# Antibody swaps against an archaeal signal recognition particle 19 kDa protein

The target was the archaeal signal recognition particle 19 kDa protein: MRITLYSEYFNEKNSRRLGRKINQKAAKNFTNEKLESILRDLKINFSTRKGAYPRTFYNESVIYDIESEIRKSSLIKIIERRLS

Starting Fv, with heavy chain (HC) and light chain (LC) each numbered sequentially: VH: EVQLQESGPSLVKPSQTLSLTCSVTGDSITSRAWSWIRKFPGNKLEYMGYISSSGNTGYHPSLKSRISITRDTSKNQHYLQLSSVTTEDTATYYCANLQKDYWGEGTLVTVSA VL: DIVLTQSPATLSVTPGDSVSLSCRASQSIMDILHWYQQKSHESPRLLIKYASTLESGIPSRFSGSGSGTDFTLSINSVETEDFGMYFCQQSFSWPRTFGGGTKLEIK

This is the structural model for those sequences.
Amino acid sequence: MRITLYSEYFNEKNSRRLGRKINQKAAKNFTNEKLESILRDLKINFSTRKGAYPRTFYNESVIYDIESEIRKSSLIKIIERRLS
Amino acid sequence: EVQLQESGPSLVKPSQTLSLTCSVTGDSITSRAWSWIRKFPGNKLEYMGYISSSGNTGYHPSLKSRISITRDTSKNQHYLQLSSVTTEDTATYYCANLQKDYWGEGTLVTVSA
Amino acid sequence: DIVLTQSPATLSVTPGDSVSLSCRASQSIMDILHWYQQKSHESPRLLIKYASTLESGIPSRFSGSGSGTDFTLSINSVETEDFGMYFCQQSFSWPRTFGGGTKLEIK
């Protein structure tokens, strides 16, 4: 299935209302490079594009277009665990 | 309605290359990932590998030196090749998409002298 | 590779019995475990996805539970069409793996 992930989901500076989807402790360890490494280790194909509406100036907004057999909510939880 | 059909030889000699075709109707092979799965005598299942919607592949590590999954988008087909086969490669071979629970009927391939 | 160990290997029951089939993973796979049924001369069929979500069209006598390493498929009041092989399958990590299967047979 096609899944879209936004780097904002993992930004430690975002509240959940502003789009963060993982716990703040895990988000503290987030980088785009770490996310890409996790996806490669899981053999999940993806491409990247620049985010349209960045919320913070500390991190580059990146959109990940992902081909996954795992549903989006479960994939986000795997990423959270791997970042922790 | 999506349908998958495996085809190819049912008998292959040791050391030869096993070659199978999966023909897909009712869906474009570029819209999904497609997998090859085999069932050994004794009812053991092995996920062999996949080809993604963009044409990238992933292979089971134990098969990586011998397996190739390719496609022809104009024929809406994808293919399995397994080189240097032995009698241990005797199995029923399925093409599938596990996310949608699409399966072919399976084809028995026997490797025998 | 994540090893999925199913038990028992064979389960002999009378129609109407309620049964539980076990799948144990060699490491935590969260809830990313799926259950398949395969009857003789048929392709596998998905019953349960993500440990506990019943697939559309599957009778409600099937249910799944578990998370982490220990998973159970339950069949409440086995019917004659339920006899066959049952496999668990994980999609948590690569490579994807299947359990060794449980054969459900008539006593």
């Amino acid at each position: 299935m096609r899944i879209t992930l936004y780097s904002e989901y993992f930004n430690e500076k975002n509240s959940r209302r502003l789009g963060r989807k993982i716990n703040q402790k895990a988000a503290k360890n987030f980088t785009n490079e770490k996310l890409e490494s996790i996806l490669r280790d899981l053999k999940i194909n993806f491409s990247t594009r620049k985010g349209a509406y960045p919320r913070t100036f500390y991190n580059e907004s990146v959109i990940y277009d992902i081909e996954s057999e795992i549903r989006k909510s479960s994939l986000i939880k795997i990423i959270e665990r791997r970042l922790s | 309605e999506v349908q998958l059909q495996e085809s190819g030889p049912s008998l292959v000699k040791p050391s030869q290359t096993l070659s199978l075709t999966c023909s897909v109707t009712g869906d474009s092979i570029t819209s999904r990932a497609w997998s090859w799965i085999r069932k050994f005598p004794g009812n053991k299942l092995e996920y062999m590998g996949y080809i993604s919607s963009s044409g990238n592949t992933g292979y089971h590590p134990s098969l990586k030196s011998r397996i190739s999954i390719t496609r022809d988008t104009s024929k809406n087909q994808h293919y399995l090749q397994l080189s240097s086969v032995t009698t241990e490669d005797t199995a029923t071979y399925y093409c599938a998409n596990l996310q949608k629970d699409y399966w072919g009927e399976g084809t028995l391939v026997t490797v025998s002298a | 590779d994540i090893v999925l160990t199913q038990s028992p290997a064979t389960l002999s029951v009378t129609p109407g019995d309620s049964v539980s089939l076990s799948c144990r993973a060699s490491q935590s796979i969260m809830d990313i475990l799926h259950w398949y049924q395969q009857k003789s001369h048929e392709s596998p069929r998905l019953l349960i996805k993500y440990a506990s979500t019943l697939e559309s069209g599957i009778p409600s006598r099937f249910s799944g539970s578990g998370s982490g390493t220990d998973f159970t498929l339950s069949i409440n009041s086995v019917e004659t069409e339920d006899f066959g092989m049952y496999f668990c399958q994980q999609s948590f990590s690569w490579p994807r793996t299947f359990g060794g299967g449980t054969k459900l047979e008539i006593k």

Every structure and binding effect here is a model's prediction, plausible perhaps, but never measured.

## Candidate 1: HC T30N

HC T30N, in CDR-H1, was computed to be neutral. Threonine only grazed target R2, and asparagine did the same, so neither polar side chain had much to work with. The parent sequence stayed unchanged.

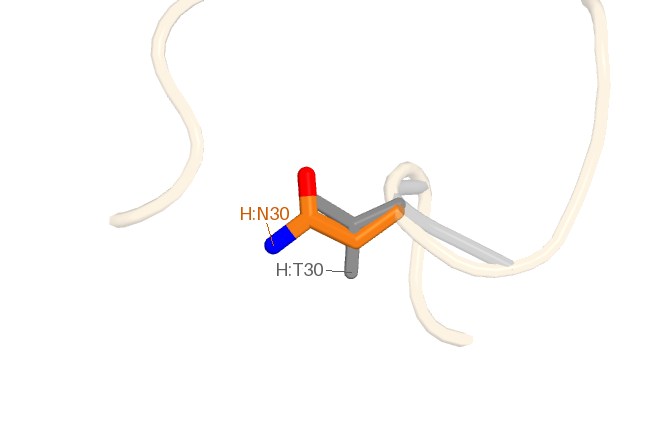
HC T30N, with no target residue near enough to draw; close-ups show old side chains in gray, new ones in orange and target residues in blue. Throughout, dashed lines are the polar contacts of just the one model drawn; the text follows the consensus of the predictions, so the two can differ.

## Candidate 2: LC S93T

In CDR-L3, LC S93T was computed to be favorable. Serine had just brushed target L42, whereas threonine hydrogen-bonded to R82 on a target helix. Both carry a hydroxyl, so threonine's extra methyl may have helped hold it in a useful orientation. The swap joined the parent sequence.

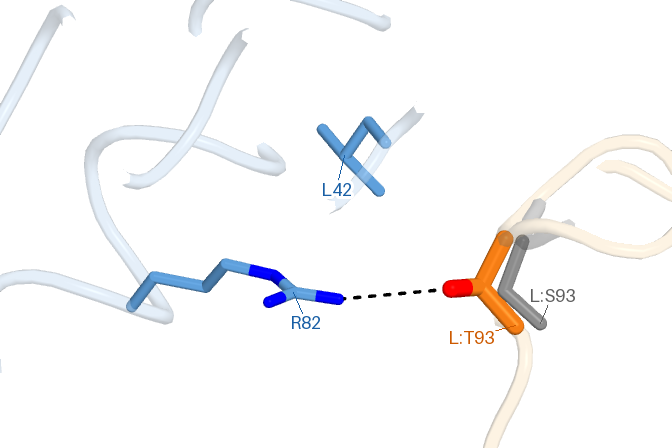
LC S93T with target L42 and R82.

## Candidate 3: HC S52T

The same substitution in CDR-H2, HC S52T, was computed to be unfavorable. Serine's hydrogen bond to target N45 gave way to packing against N45 and E67, and the bond from LC T93 to target R82 vanished too. The branched side chain may have nudged the whole interface out of position. Serine stayed.

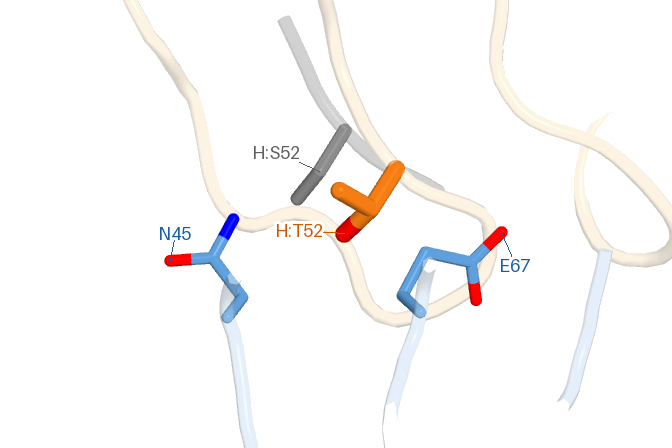
HC S52T with target N45 and E67.

## Candidate 4: HC S52R

HC S52R was computed to be strongly unfavorable and was discarded. Where serine had bonded to target N45, arginine left the model unable to place the antibody reliably. Nearby target E67 might seem to invite a positive charge, but there was probably too little room for one this large.

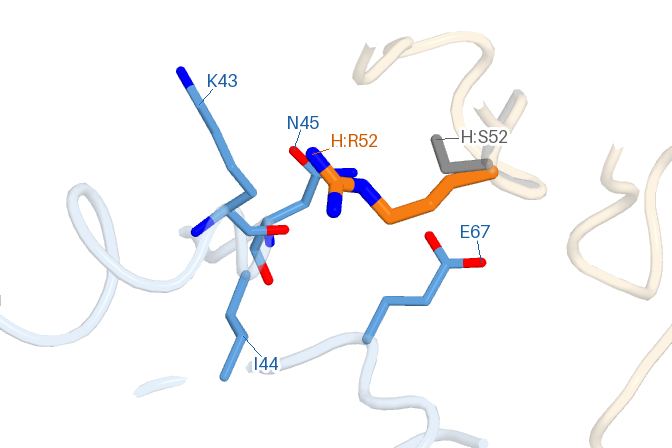
HC S52R laid onto the parent's pose, with target K43, I44, N45 and E67.

## Candidate 5: HC A33V

For HC A33V in CDR-H1, the computed effect was negligible. Alanine had skimmed target E67 and E69. Valine packed against E67, and HC N56 gained a hydrogen bond to target N45. These added contacts brought no clear benefit, so alanine remained.

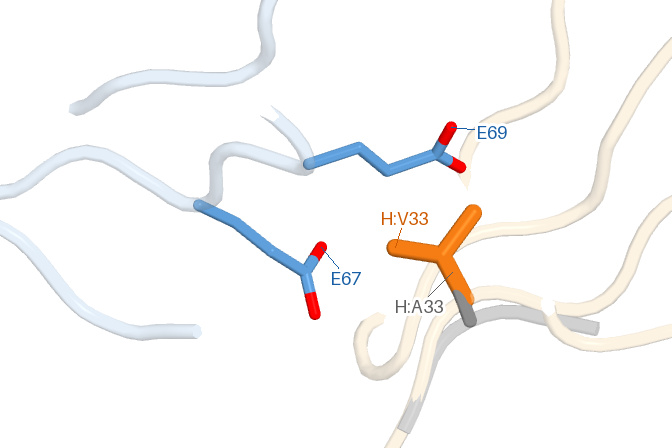
HC A33V with target E67 and E69.

## Candidate 6: HC N56I

HC N56I, in CDR-H2, came out neutral in the computation and was not kept. Isoleucine rested against target N45 as asparagine had, suggesting that this contact did not need a polar group.

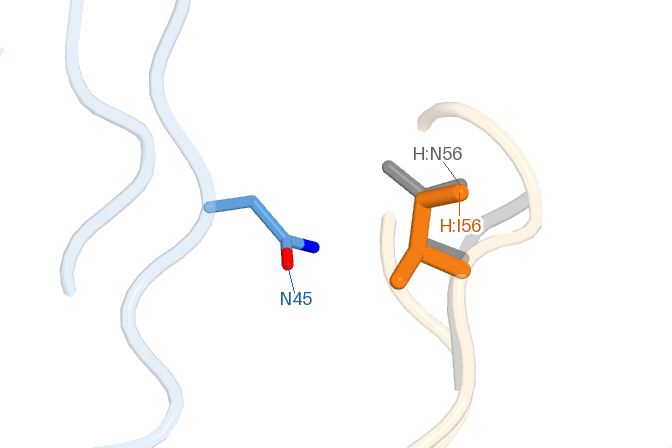
HC N56I with target N45.

## Candidate 7: HC S52T and HC S53G

Together, HC S52T and HC S53G were computed to be unfavorable. HC T52 traded serine's bond to target N45 for packing and a hydrogen bond with E67. Glycine at HC 53 gave up the bonds to target R2 and E67, although the HC T30 backbone picked up R2 and HC S54 picked up E67.

S52T had already done poorly alone, so the loss could not be pinned on S53G. Neither was carried forward.

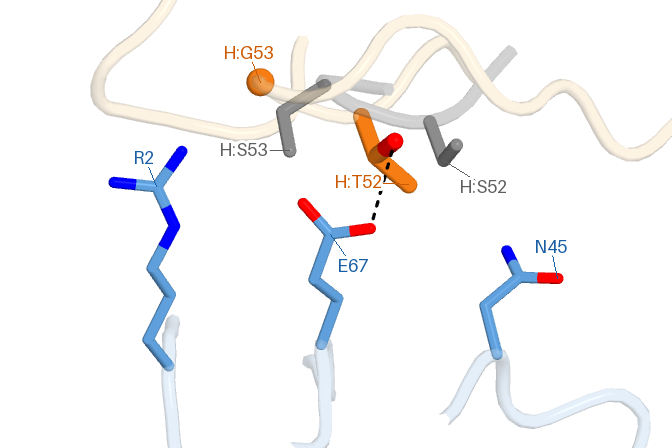
HC S52T and S53G with target R2, N45 and E67.

## Candidate 8: HC N56D

Little changed in the computed outcome with HC N56D. Aspartate replaced packing on target N45 with a hydrogen bond, and LC R96 gained packing against target E69. With amide, hydrocarbon and acid faring alike, HC 56 looked permissive. The parent sequence kept asparagine.

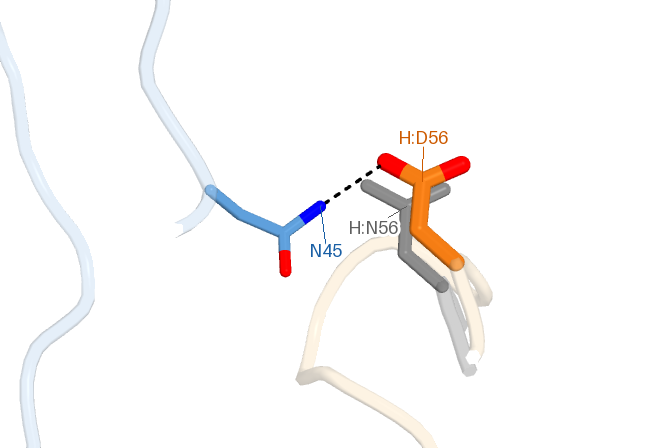
HC N56D with target N45.

## Candidate 9: LC I32M

LC I32M, in CDR-L1, was computed to be highly unfavorable. Isoleucine had packed against S74 and I78 on the target helix, but methionine yielded no trustworthy complex. Since both are hydrophobic, the site probably depended on isoleucine's compact, branched shape. Isoleucine was retained.

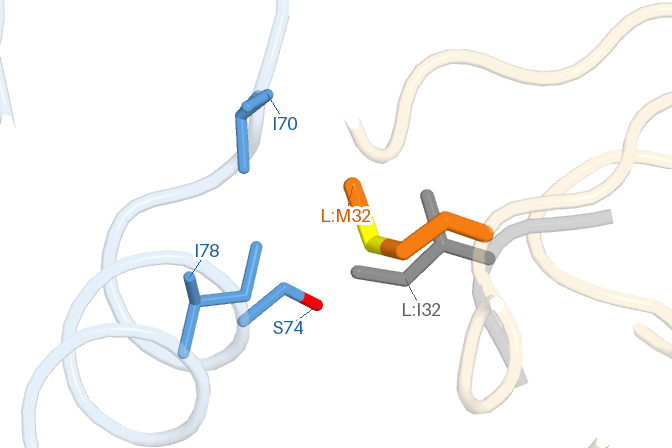
LC I32M with target I70, S74 and I78.

## Candidate 10: LC M30F

Nearby, LC M30F was computed to make no real difference. Methionine had lain against target K77 and I78, while phenylalanine lay against K77 and R81. The long aliphatic stems of lysine and arginine could plausibly support either nonpolar side chain. The swap was left out.

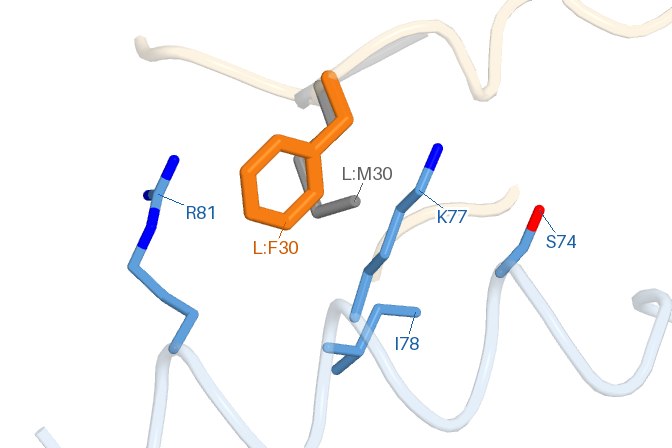
LC M30F with target S74, K77, I78 and R81.

## Candidate 11: LC T93G

LC T93G was computed to be unfavorable. Removing the side chain eliminated the hydrogen bond to target R82 and left no stable contact. Of the residues tried here, only threonine made that bond, which likely explained its advantage. It stayed in place.

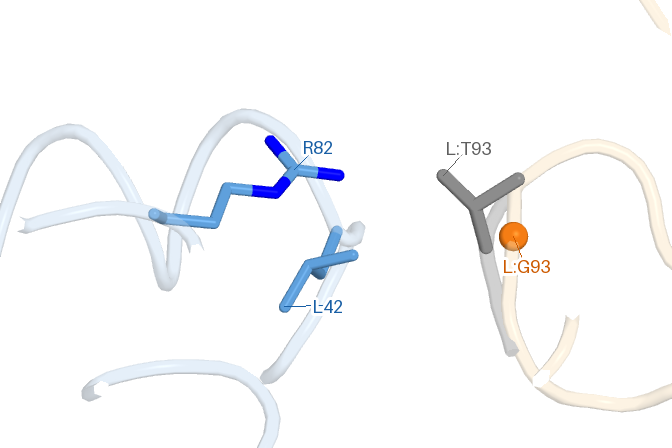
LC T93G with target L42 and R82.

## Candidate 12: HC S52G

HC S52G was computed to be favorable and entered the parent sequence. Glycine lost serine's hydrogen bond to target N45 and made no lasting contact itself, but HC S54 took over bonding to N45. Given the results with threonine and arginine, less bulk or more backbone freedom probably let CDR-H2 settle better.

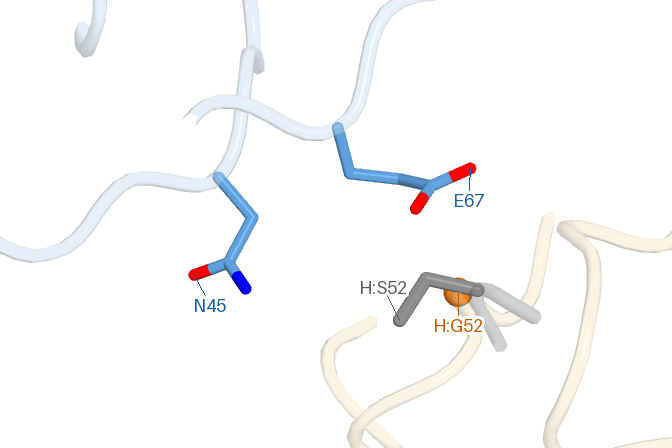
HC S52G with target N45 and E67.

## Candidate 13: HC Y50R and HC G58V

The CDR-H2 pair HC Y50R and HC G58V was computed to be favorable. Arginine preserved tyrosine's hydrogen bond to the backbone of target K43, adding packing and a salt bridge with E69. Valine packed against K43, where glycine had made no steady contact. Framework residue HC Y47 also gained a hydrogen bond to E69.

Charge pairing and extra packing on these target loops could both have helped, but neither swap was tried alone. Both joined the parent sequence.

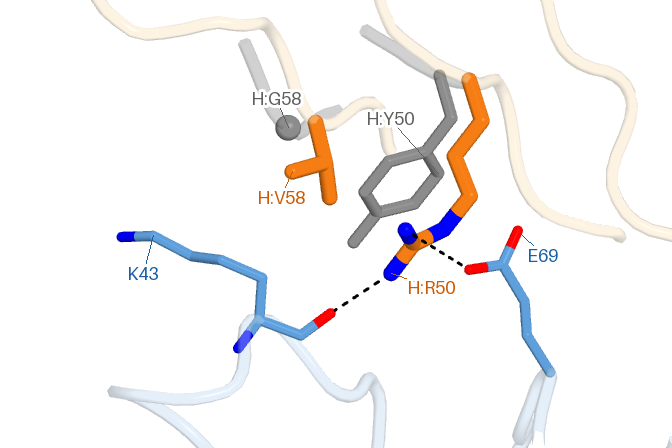
HC Y50R and G58V with target K43 and E69.

## Candidate 14: LC S28E and LC I32Y

Combining LC S28E with LC I32Y in CDR-L1 was computed to be very unfavorable. Serine had hydrogen-bonded to target R81 and isoleucine had packed on S74 and I78, but the variant had no dependable pose. Tyrosine crowding the helix would fit the earlier methionine result, although glutamate's share was unknown. Both were dropped.

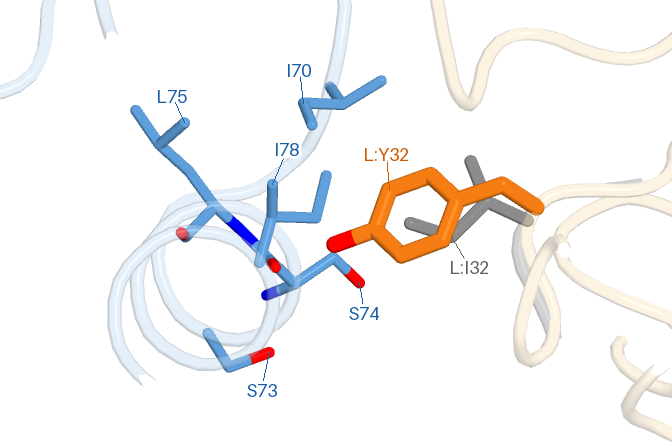
LC I32Y laid onto the parent's pose, with target I70, S73, S74, L75 and I78.

## Candidate 15: HC Q99S

In CDR-H3, HC Q99S was computed to be about even with the parent sequence. Glutamine had packed on target M1 and bonded to its backbone, while the shorter serine bonded to the backbone of target E69. One contact apparently compensated for the other, and glutamine stayed.

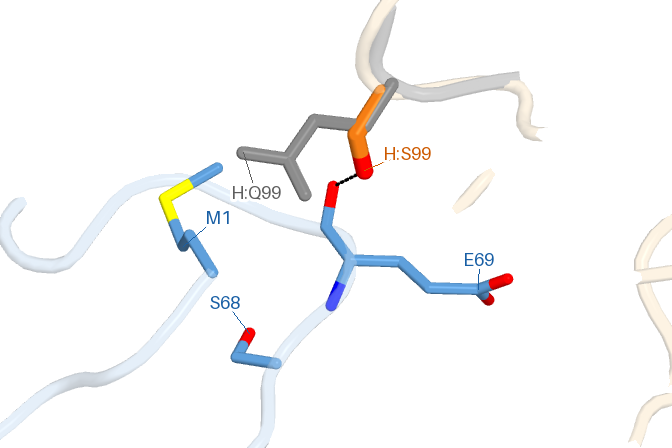
HC Q99S with target M1, S68 and E69.

## Candidate 16: LC F92V and LC W94Q

LC F92V with LC W94Q, both in CDR-L3, was computed to be markedly unfavorable. Valine still packed on target I78 and glutamine on K43, as the aromatics had. Glutamine added a hydrogen bond to target E69 and the LC S28 backbone gained one to R81, while HC Y47 lost its bond to E69.

These contacts hardly explained so large a drop. Lost aromatic surface was one possibility, but the swaps were never separated. Neither was kept.

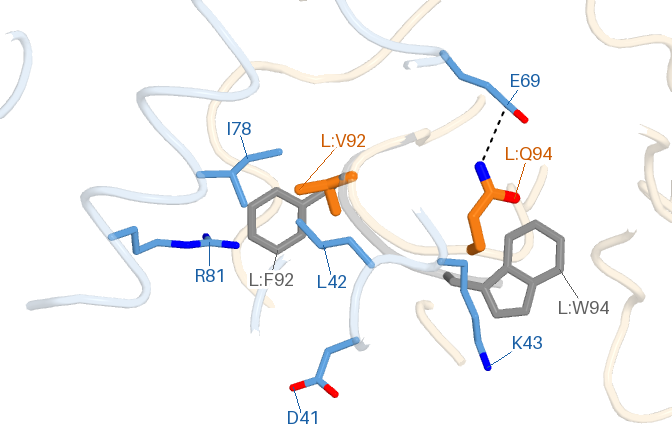
LC F92V and W94Q with target D41, L42, K43, E69, I78 and R81.

## The resulting design and what the target wants

The best design was candidate 13, carrying LC S93T with HC S52G, Y50R and G58V. It was computed to be far more favorable than the start, with a confidently modelled interface.

Final sequence: VH: EVQLQESGPSLVKPSQTLSLTCSVTGDSITSRAWSWIRKFPGNKLEYMGRIGSSGNTVYHPSLKSRISITRDTSKNQHYLQLSSVTTEDTATYYCANLQKDYWGEGTLVTVSA VL: DIVLTQSPATLSVTPGDSVSLSCRASQSIMDILHWYQQKSHESPRLLIKYASTLESGIPSRFSGSGSGTDFTLSINSVETEDFGMYFCQQSFTWPRTFGGGTKLEIK

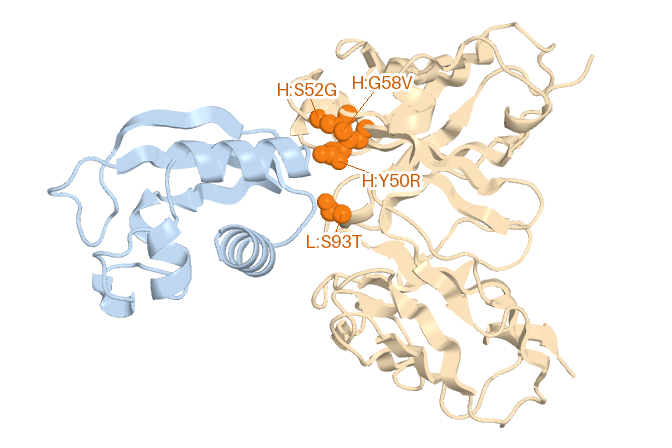
The final complex, with the target in pale blue, the binder in pale orange and side chains changed from the start as orange spheres.

Along the target helix from S74 to R82, the predictions favored well-fitted nonpolar packing: isoleucine at LC 32, phenylalanine at LC 92, and methionine or phenylalanine at LC 30. Hydroxyls at LC S28 and T93 met target R81 and R82. LC D31 and Y50 engaged target R71, though neither was varied.

Around target E69, the favored design offered positive charge from HC R50 and LC R96, plus a hydrogen bond from HC Y47, while HC V58 and LC W94 packed on target K43. Near target N45 and E67, the predictions preferred glycine at HC 52, with HC S53 and S54 supplying hydrogen bonds. HC 30, 33, 56 and 99 tolerated the alternatives tried.

The predictions argued against enlarging HC 52, putting a longer side chain at LC 32, stripping the side chain from LC 93, or removing the aromatics at LC 92 and 94 together.